# A nanobody against dynein light chain 1

The binder covers a surface of cytoplasmic dynein light chain 1, from Dikarya, made mostly of β-strands. Its CDR3 loop pairs with an exposed strand edge and crosses a patch of aromatic side chains, while CDR1, CDR2 and part of the framework reach toward the target's N-terminal segment and nearby loops. The structures and every effect on binding described here come from prediction, not experiment.

Target: MSDENKSTPIVKASDITDKLKEDILTISKDALDKYQLERDIAGTVKKQLDVKYGNTWHVIVGKNFGSYVTHEKGHFVYFYIGPLAFLVFKTA

Starting nanobody: QVQLQESGGGLVQAGESLRLSCAASGGTSGIASMGWFRQAPGKEREFVASIFVSTGSTYAMDFVKGRFTISRDNSKNTLYLQMNSLKPEDTAVYYCAADKVYMSGGRVQIAFYWGQGTQVTVSS

Structure prediction before any mutation:
Amino acid sequence: MSDENKSTPIVKASDITDKLKEDILTISKDALDKYQLERDIAGTVKKQLDVKYGNTWHVIVGKNFGSYVTHEKGHFVYFYIGPLAFLVFKTA
Amino acid sequence: QVQLQESGGGLVQAGESLRLSCAASGGTSGIASMGWFRQAPGKEREFVASIFVSTGSTYAMDFVKGRFTISRDNSKNTLYLQMNSLKPEDTAVYYCAADKVYMSGGRVQIAFYWGQGTQVTVSS
């Protein structure tokens, strides 16, 4: 289990309901327990959100990245768990 | 545009200490976190430690826990890395880094900024 899994998530920016945010954080923590590769972590989070909340979710996981995205209102969160940044958002 | 300038690198003997500094300037509002990365010759850049601006919480990788301490002076917008009990394996260029979040309507930009790096060399 990597050190990333032991850290409390820290939300940096959001436009999201509390319920959806907490679900995304929980799904993301679980993904860190199961997968080592950033690609696989992002994939399982995206797939679970697509199933539970409908298409189309996008997930980026990494220690350093730039981004420029547009998201559906109420469906955006950017947070860290340990050294890993998670950018999670939905488009129509 | 955020500018990051590291200082404090140099040549030291194994077991000694060194403190790195990183001065941030140029639109520092909206910085979400700051941190240190390092890159040894022939290796990929690796994360060392970070501090979250809103909470002051810190995180450091296991390979430096107990030896390196990250801190930030909010009044000076300066990030520090106190490196104790240095080992030859710590030899690397150390980079200060910061991420900044811009939000406007439904548009989000995440900009990741790097300093120029400061060399740390630990001789046996």

Residues are numbered sequentially along each chain, not by an antibody scheme. Every swap is in the binder, and each variant is compared with the incumbent, the best design up to that point.

## The outer loop and the aromatic patch

Y59 in CDR2 rests against target G82 and P83 and hydrogen-bonds to the backbone of target D3 and E4. What does Y59L do?

Result: Predicted affinity is lower, and the starting design stays. The variant cannot be placed reliably. Leucine is hydrophobic but lacks both the flat ring and the hydroxyl, either of which may matter.

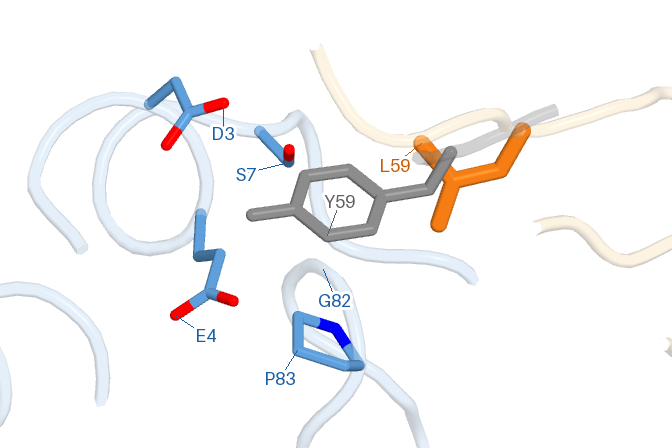
Y59L near target D3, E4, G82 and P83, with the old side chain gray, the new one orange and target residues blue. Throughout, dashed lines are the polar contacts of just the one model drawn; only those that persist from model to model count as bonds in the text.

How does Y59K fare, putting a positive charge in place of the same tyrosine beside target D3 and E4?

Result: It ranks far lower and is dropped. Its pose is also uncertain. Nearby acids apparently do not make a flexible lysine a substitute for tyrosine.

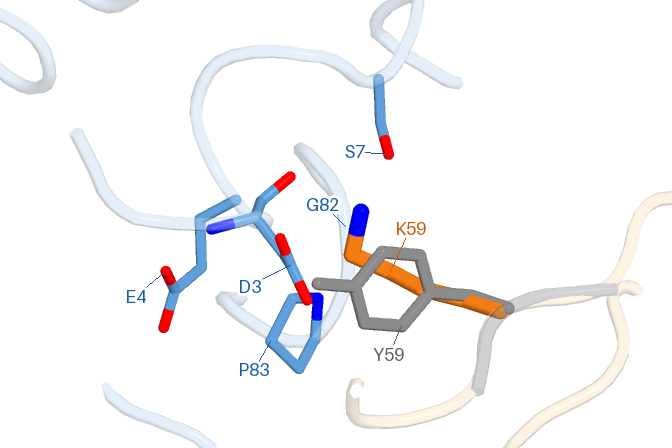
Y59K laid onto the earlier design's pose, near target D3, E4, G82 and P83.

D99 in CDR3 hydrogen-bonds to target Y78 and Y80 and lies against Y80. What follows from D99T?

Result: The swap is predicted to weaken binding greatly and is discarded. No dependable pose emerges. A carboxylate can accept hydrogen bonds from both tyrosines, which the shorter, neutral threonine probably cannot.

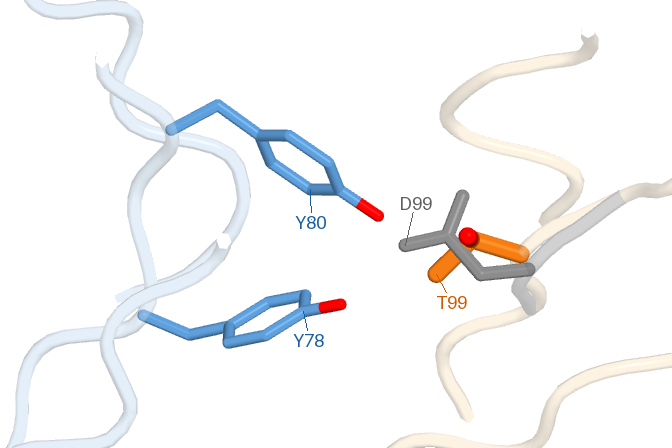
D99T laid onto the earlier design's pose, with target Y78 and Y80.

## Around H71, K12 and N64

G106 in CDR3 makes a backbone-to-backbone hydrogen bond with target H71. What happens with G106H?

Result: The modelled interface improves, and this variant becomes the incumbent. Histidine keeps the backbone bond and lies against target H71 and K73, probably covering surface that glycine leaves bare.

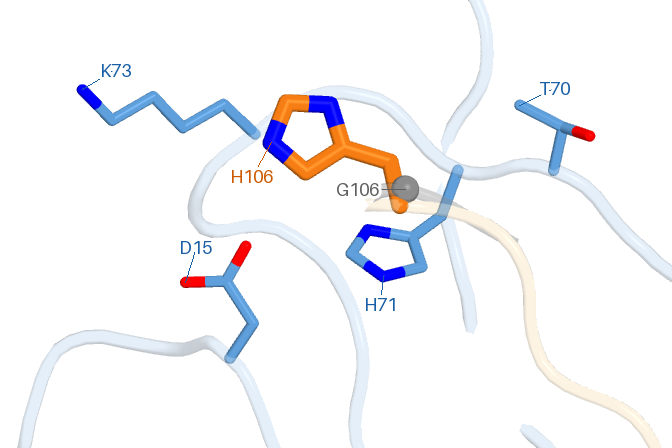
G106H with target D15, T70, H71 and K73.

F52 in CDR2 touches target I10, K12 and Y80. How does F52D compare?

Result: Predicted affinity is higher, so the swap is carried forward. Aspartate loses the Y80 contact, keeps I10 and forms a salt bridge with K12. Pairing with the lysine seems worth more than the ring's packing.

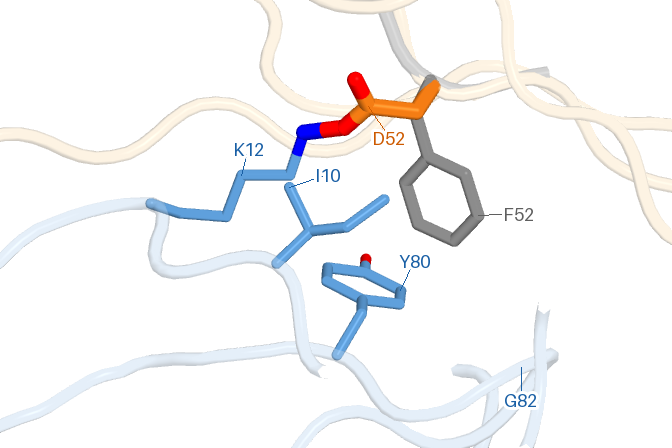
F52D with target I10, K12, Y80 and G82.

F112 in CDR3 sits against target N64. What is the effect of F112R?

Result: The variant ranks far lower and is set aside. Its placement is doubtful, so the cause is unclear, but a flexible, charged side chain may not reproduce the ring's packing.

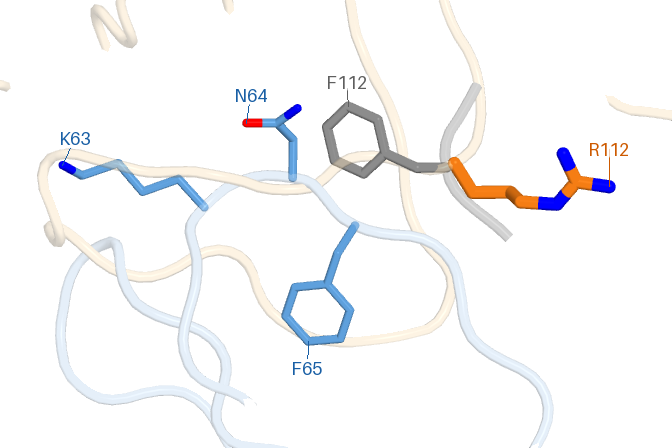
F112R laid onto the earlier design's pose, near target K63, N64 and F65.

## CDR2 and the strand edge

T58 in CDR2 has no lasting contact with the target. What does T58D change?

Result: Predicted affinity is about the same, and the incumbent stays. Aspartate does not engage the target either, which likely explains the tie. Binder S33 gains a hydrogen bond to target Y80, with no evident benefit.

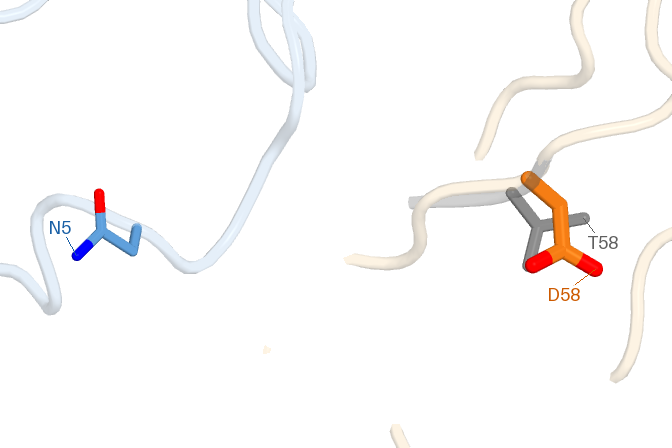
T58D with target N5.

H106 touches target H71 and K73 and bonds to the H71 backbone. With D52 now present, what does the reversal H106G do?

Result: It is predicted to impair binding, so histidine remains. Glycine keeps the backbone bond but loses the side-chain contacts, supporting the idea that they account for the earlier gain.

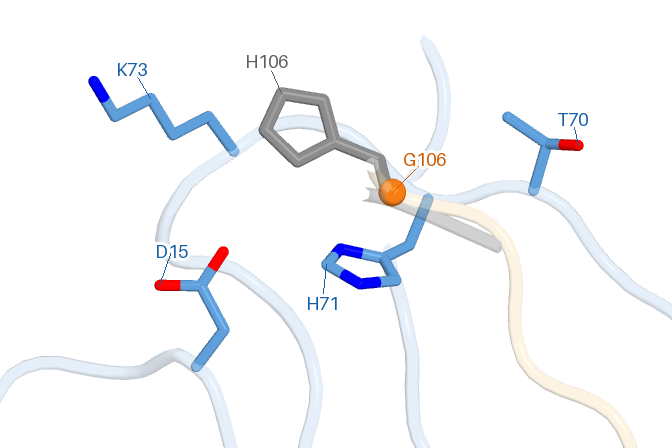
H106G with target D15, T70, H71 and K73.

In the incumbent, Y59 lies against target G82 and P83 without its earlier hydrogen bonds. How does Y59A fare?

Result: The modelled interface deteriorates sharply, and tyrosine is retained. Alanine still touches both residues, while binder D99 loses its packing against target Y80. With leucine and lysine also ranking lower, the broad ring seems important in its own right.

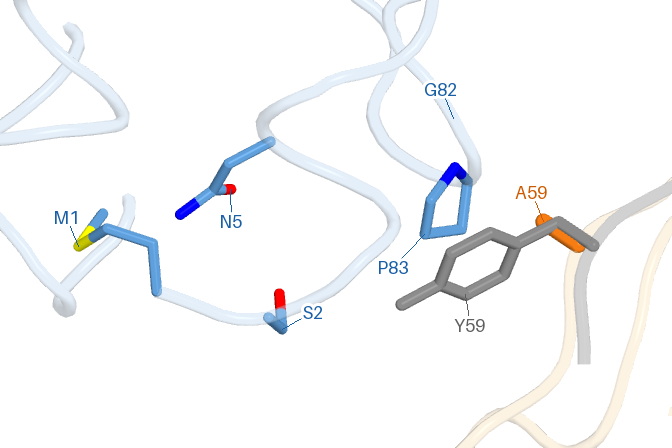
Y59A with target M1, S2, N5, G82 and P83.

V108 in CDR3 pairs its backbone with target V69 and leans on target F76. What comes of V108T, which replaces a methyl with a hydroxyl?

Result: Predicted affinity is much lower, and the swap is dropped. Threonine keeps both contacts and adds a hydrogen bond to target H71, while binder M103 reaches target S14. These contacts do not explain the loss, though burying a hydroxyl beside F76 may cost more than the new bond returns.

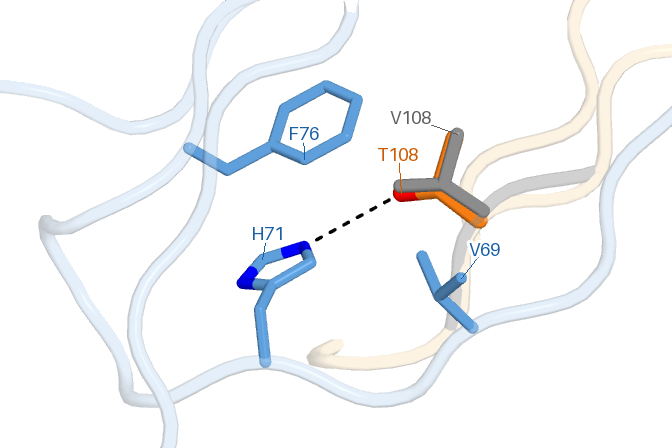
V108T with target V69, H71 and F76.

G105 in CDR3 only grazes target H71. What does G105T do?

Result: The variant ranks lower and is not kept. Threonine finds no stable partner on the target. The loop may need backbone angles that are easy for glycine and awkward for a β-branched residue.

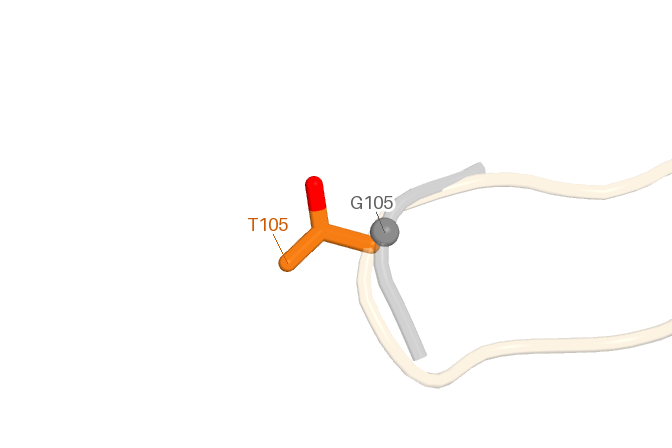
G105T, with no target residue close enough to be drawn.

## CDR1 and CDR3 across the sheet

S33 in CDR1 touches target Y80. What follows from S33D?

Result: The swap is predicted to strengthen binding and joins the incumbent. Aspartate keeps the Y80 contact, lies against target K12 and forms a salt bridge with it, while binder D99 shifts its packing from Y80 to Y78. Reaching K12 is the likely benefit.

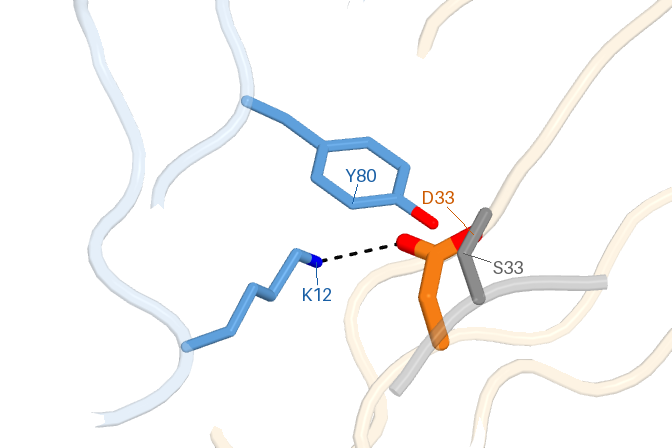
S33D with target K12 and Y80.

How does H106Y compare, with a larger ring where histidine meets target H71 and K73?

Result: The two rank about level, and histidine stays. Tyrosine makes the same contacts, suggesting that either ring serves. A salt bridge also appears between binder K65 and target D3, without a net predicted gain.

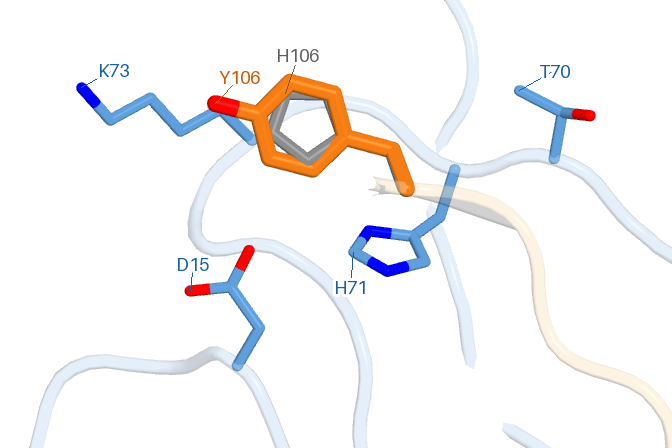
H106Y with target D15, T70, H71 and K73.

A32 in CDR1 touches target K12. What happens with A32V?

Result: The modelled interface improves, making this the new incumbent. Valine keeps the contact, and a backbone hydrogen bond to K12, present in the starting design, returns. The larger side chain may fit the lysine's hydrocarbon stem better and steady the loop.

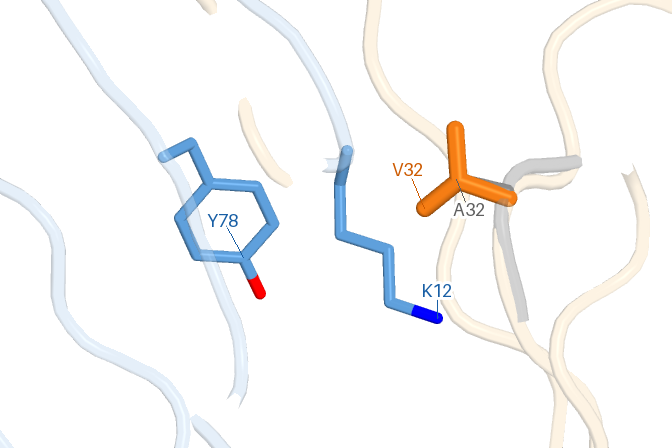
A32V with target K12 and Y78.

D33 touches target K12 and Y80 and forms a salt bridge with K12. What does D33N, which removes the charge, do?

Result: Predicted affinity is essentially unchanged, and aspartate stays. Asparagine keeps both packing contacts and hydrogen-bonds to K12. The gain over serine therefore seems to come from a polar group reaching the lysine, with charge optional.

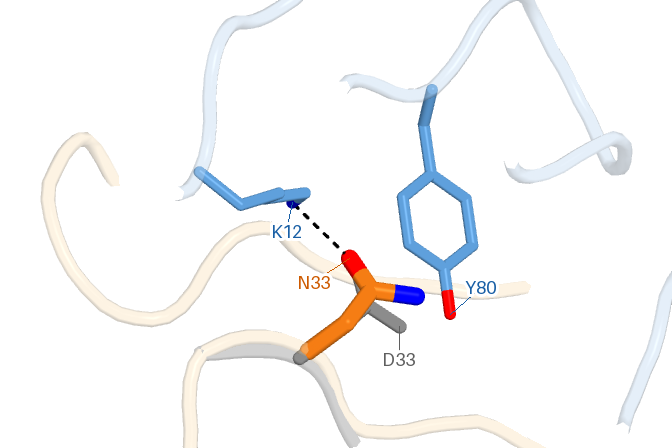
D33N with target K12 and Y80.

F112 still rests on target N64, which neighbors target K63. How does F112E fare?

Result: It is predicted to impair binding severely and is discarded. The variant has no trustworthy pose. Since both charges rank far lower here, losing the hydrophobic ring is the simplest explanation.

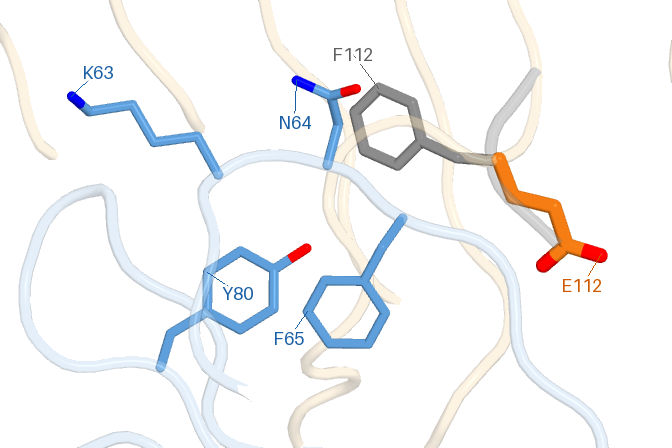
F112E laid onto the earlier design's pose, near target K63, N64, F65 and Y80.

What is the effect of H106N, a smaller side chain where histidine meets target H71 and K73?

Result: The variant ranks about the same, leaving the incumbent in place. Asparagine keeps the backbone bond and the packing against H71 but loses K73. Side-chain contact with H71, shared by histidine, tyrosine and asparagine, appears to be what counts.

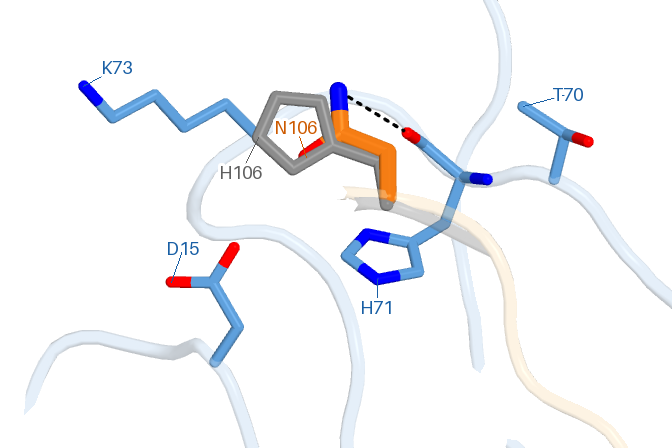
H106N with target D15, T70, H71 and K73.

V101 in CDR3 sits against target Y78. What does V101W do?

Result: The modelled interface deteriorates greatly, so valine is kept. Tryptophan touches target A13 instead of Y78, probably because it is too bulky for valine's niche.

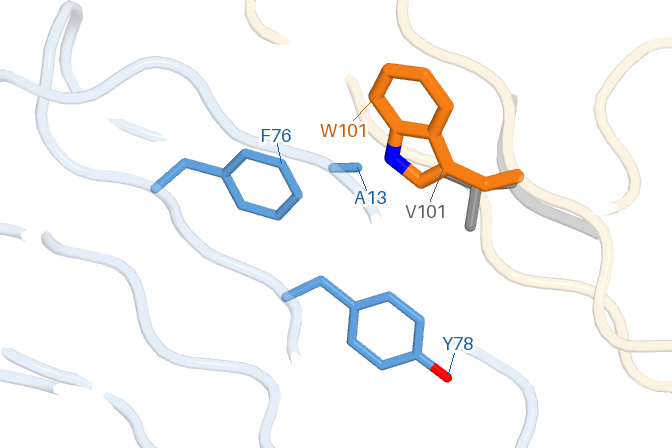
V101W with target A13, F76 and Y78.

## The whole interface

The best design carries A32V, S33D, F52D and G106H. It ranks far higher than the starting nanobody, and its interface is predicted with confidence.

Final nanobody: QVQLQESGGGLVQAGESLRLSCAASGGTSGIVDMGWFRQAPGKEREFVASIDVSTGSTYAMDFVKGRFTISRDNSKNTLYLQMNSLKPEDTAVYYCAADKVYMSGHRVQIAFYWGQGTQVTVSS

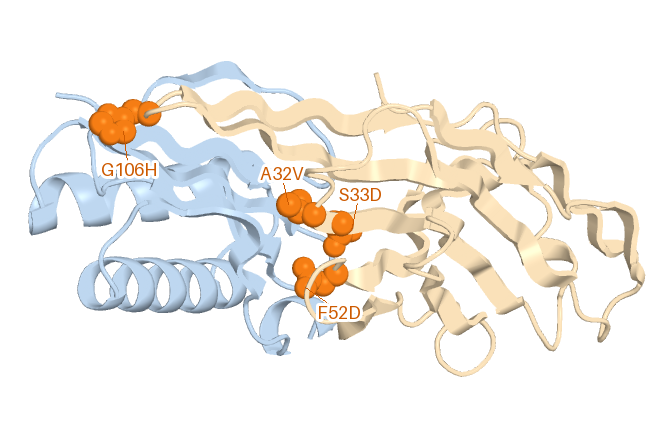
The final complex, with the target pale blue, the binder pale orange and the side chains that differ from the start as orange spheres.

## What the target asks of a binder

The predictions favor a CDR3 whose backbone pairs with target S67, V69 and H71 through binder positions 110, 108 and 106. Position 106 does better with a side chain that touches H71, whether histidine, tyrosine or asparagine, while 105 does better as glycine than threonine. Over target Y78 and F76, compact hydrophobic valines suit binder positions 101 and 108, and aspartate at 99 bridges target Y78 and Y80.

Around target K12, the predictions favor aspartate at binder position 52, aspartate or asparagine at 33, and valine at 32. Aromatic rings are preferred at binder Y59, against target G82 and P83, and at binder F112, against target N64.

The swaps to avoid put charged or aliphatic residues at 59, a charge at 112, threonine at 99 or 108, or tryptophan's bulk at 101. A nearby opposite charge or an extra hydrogen bond does not by itself raise predicted affinity.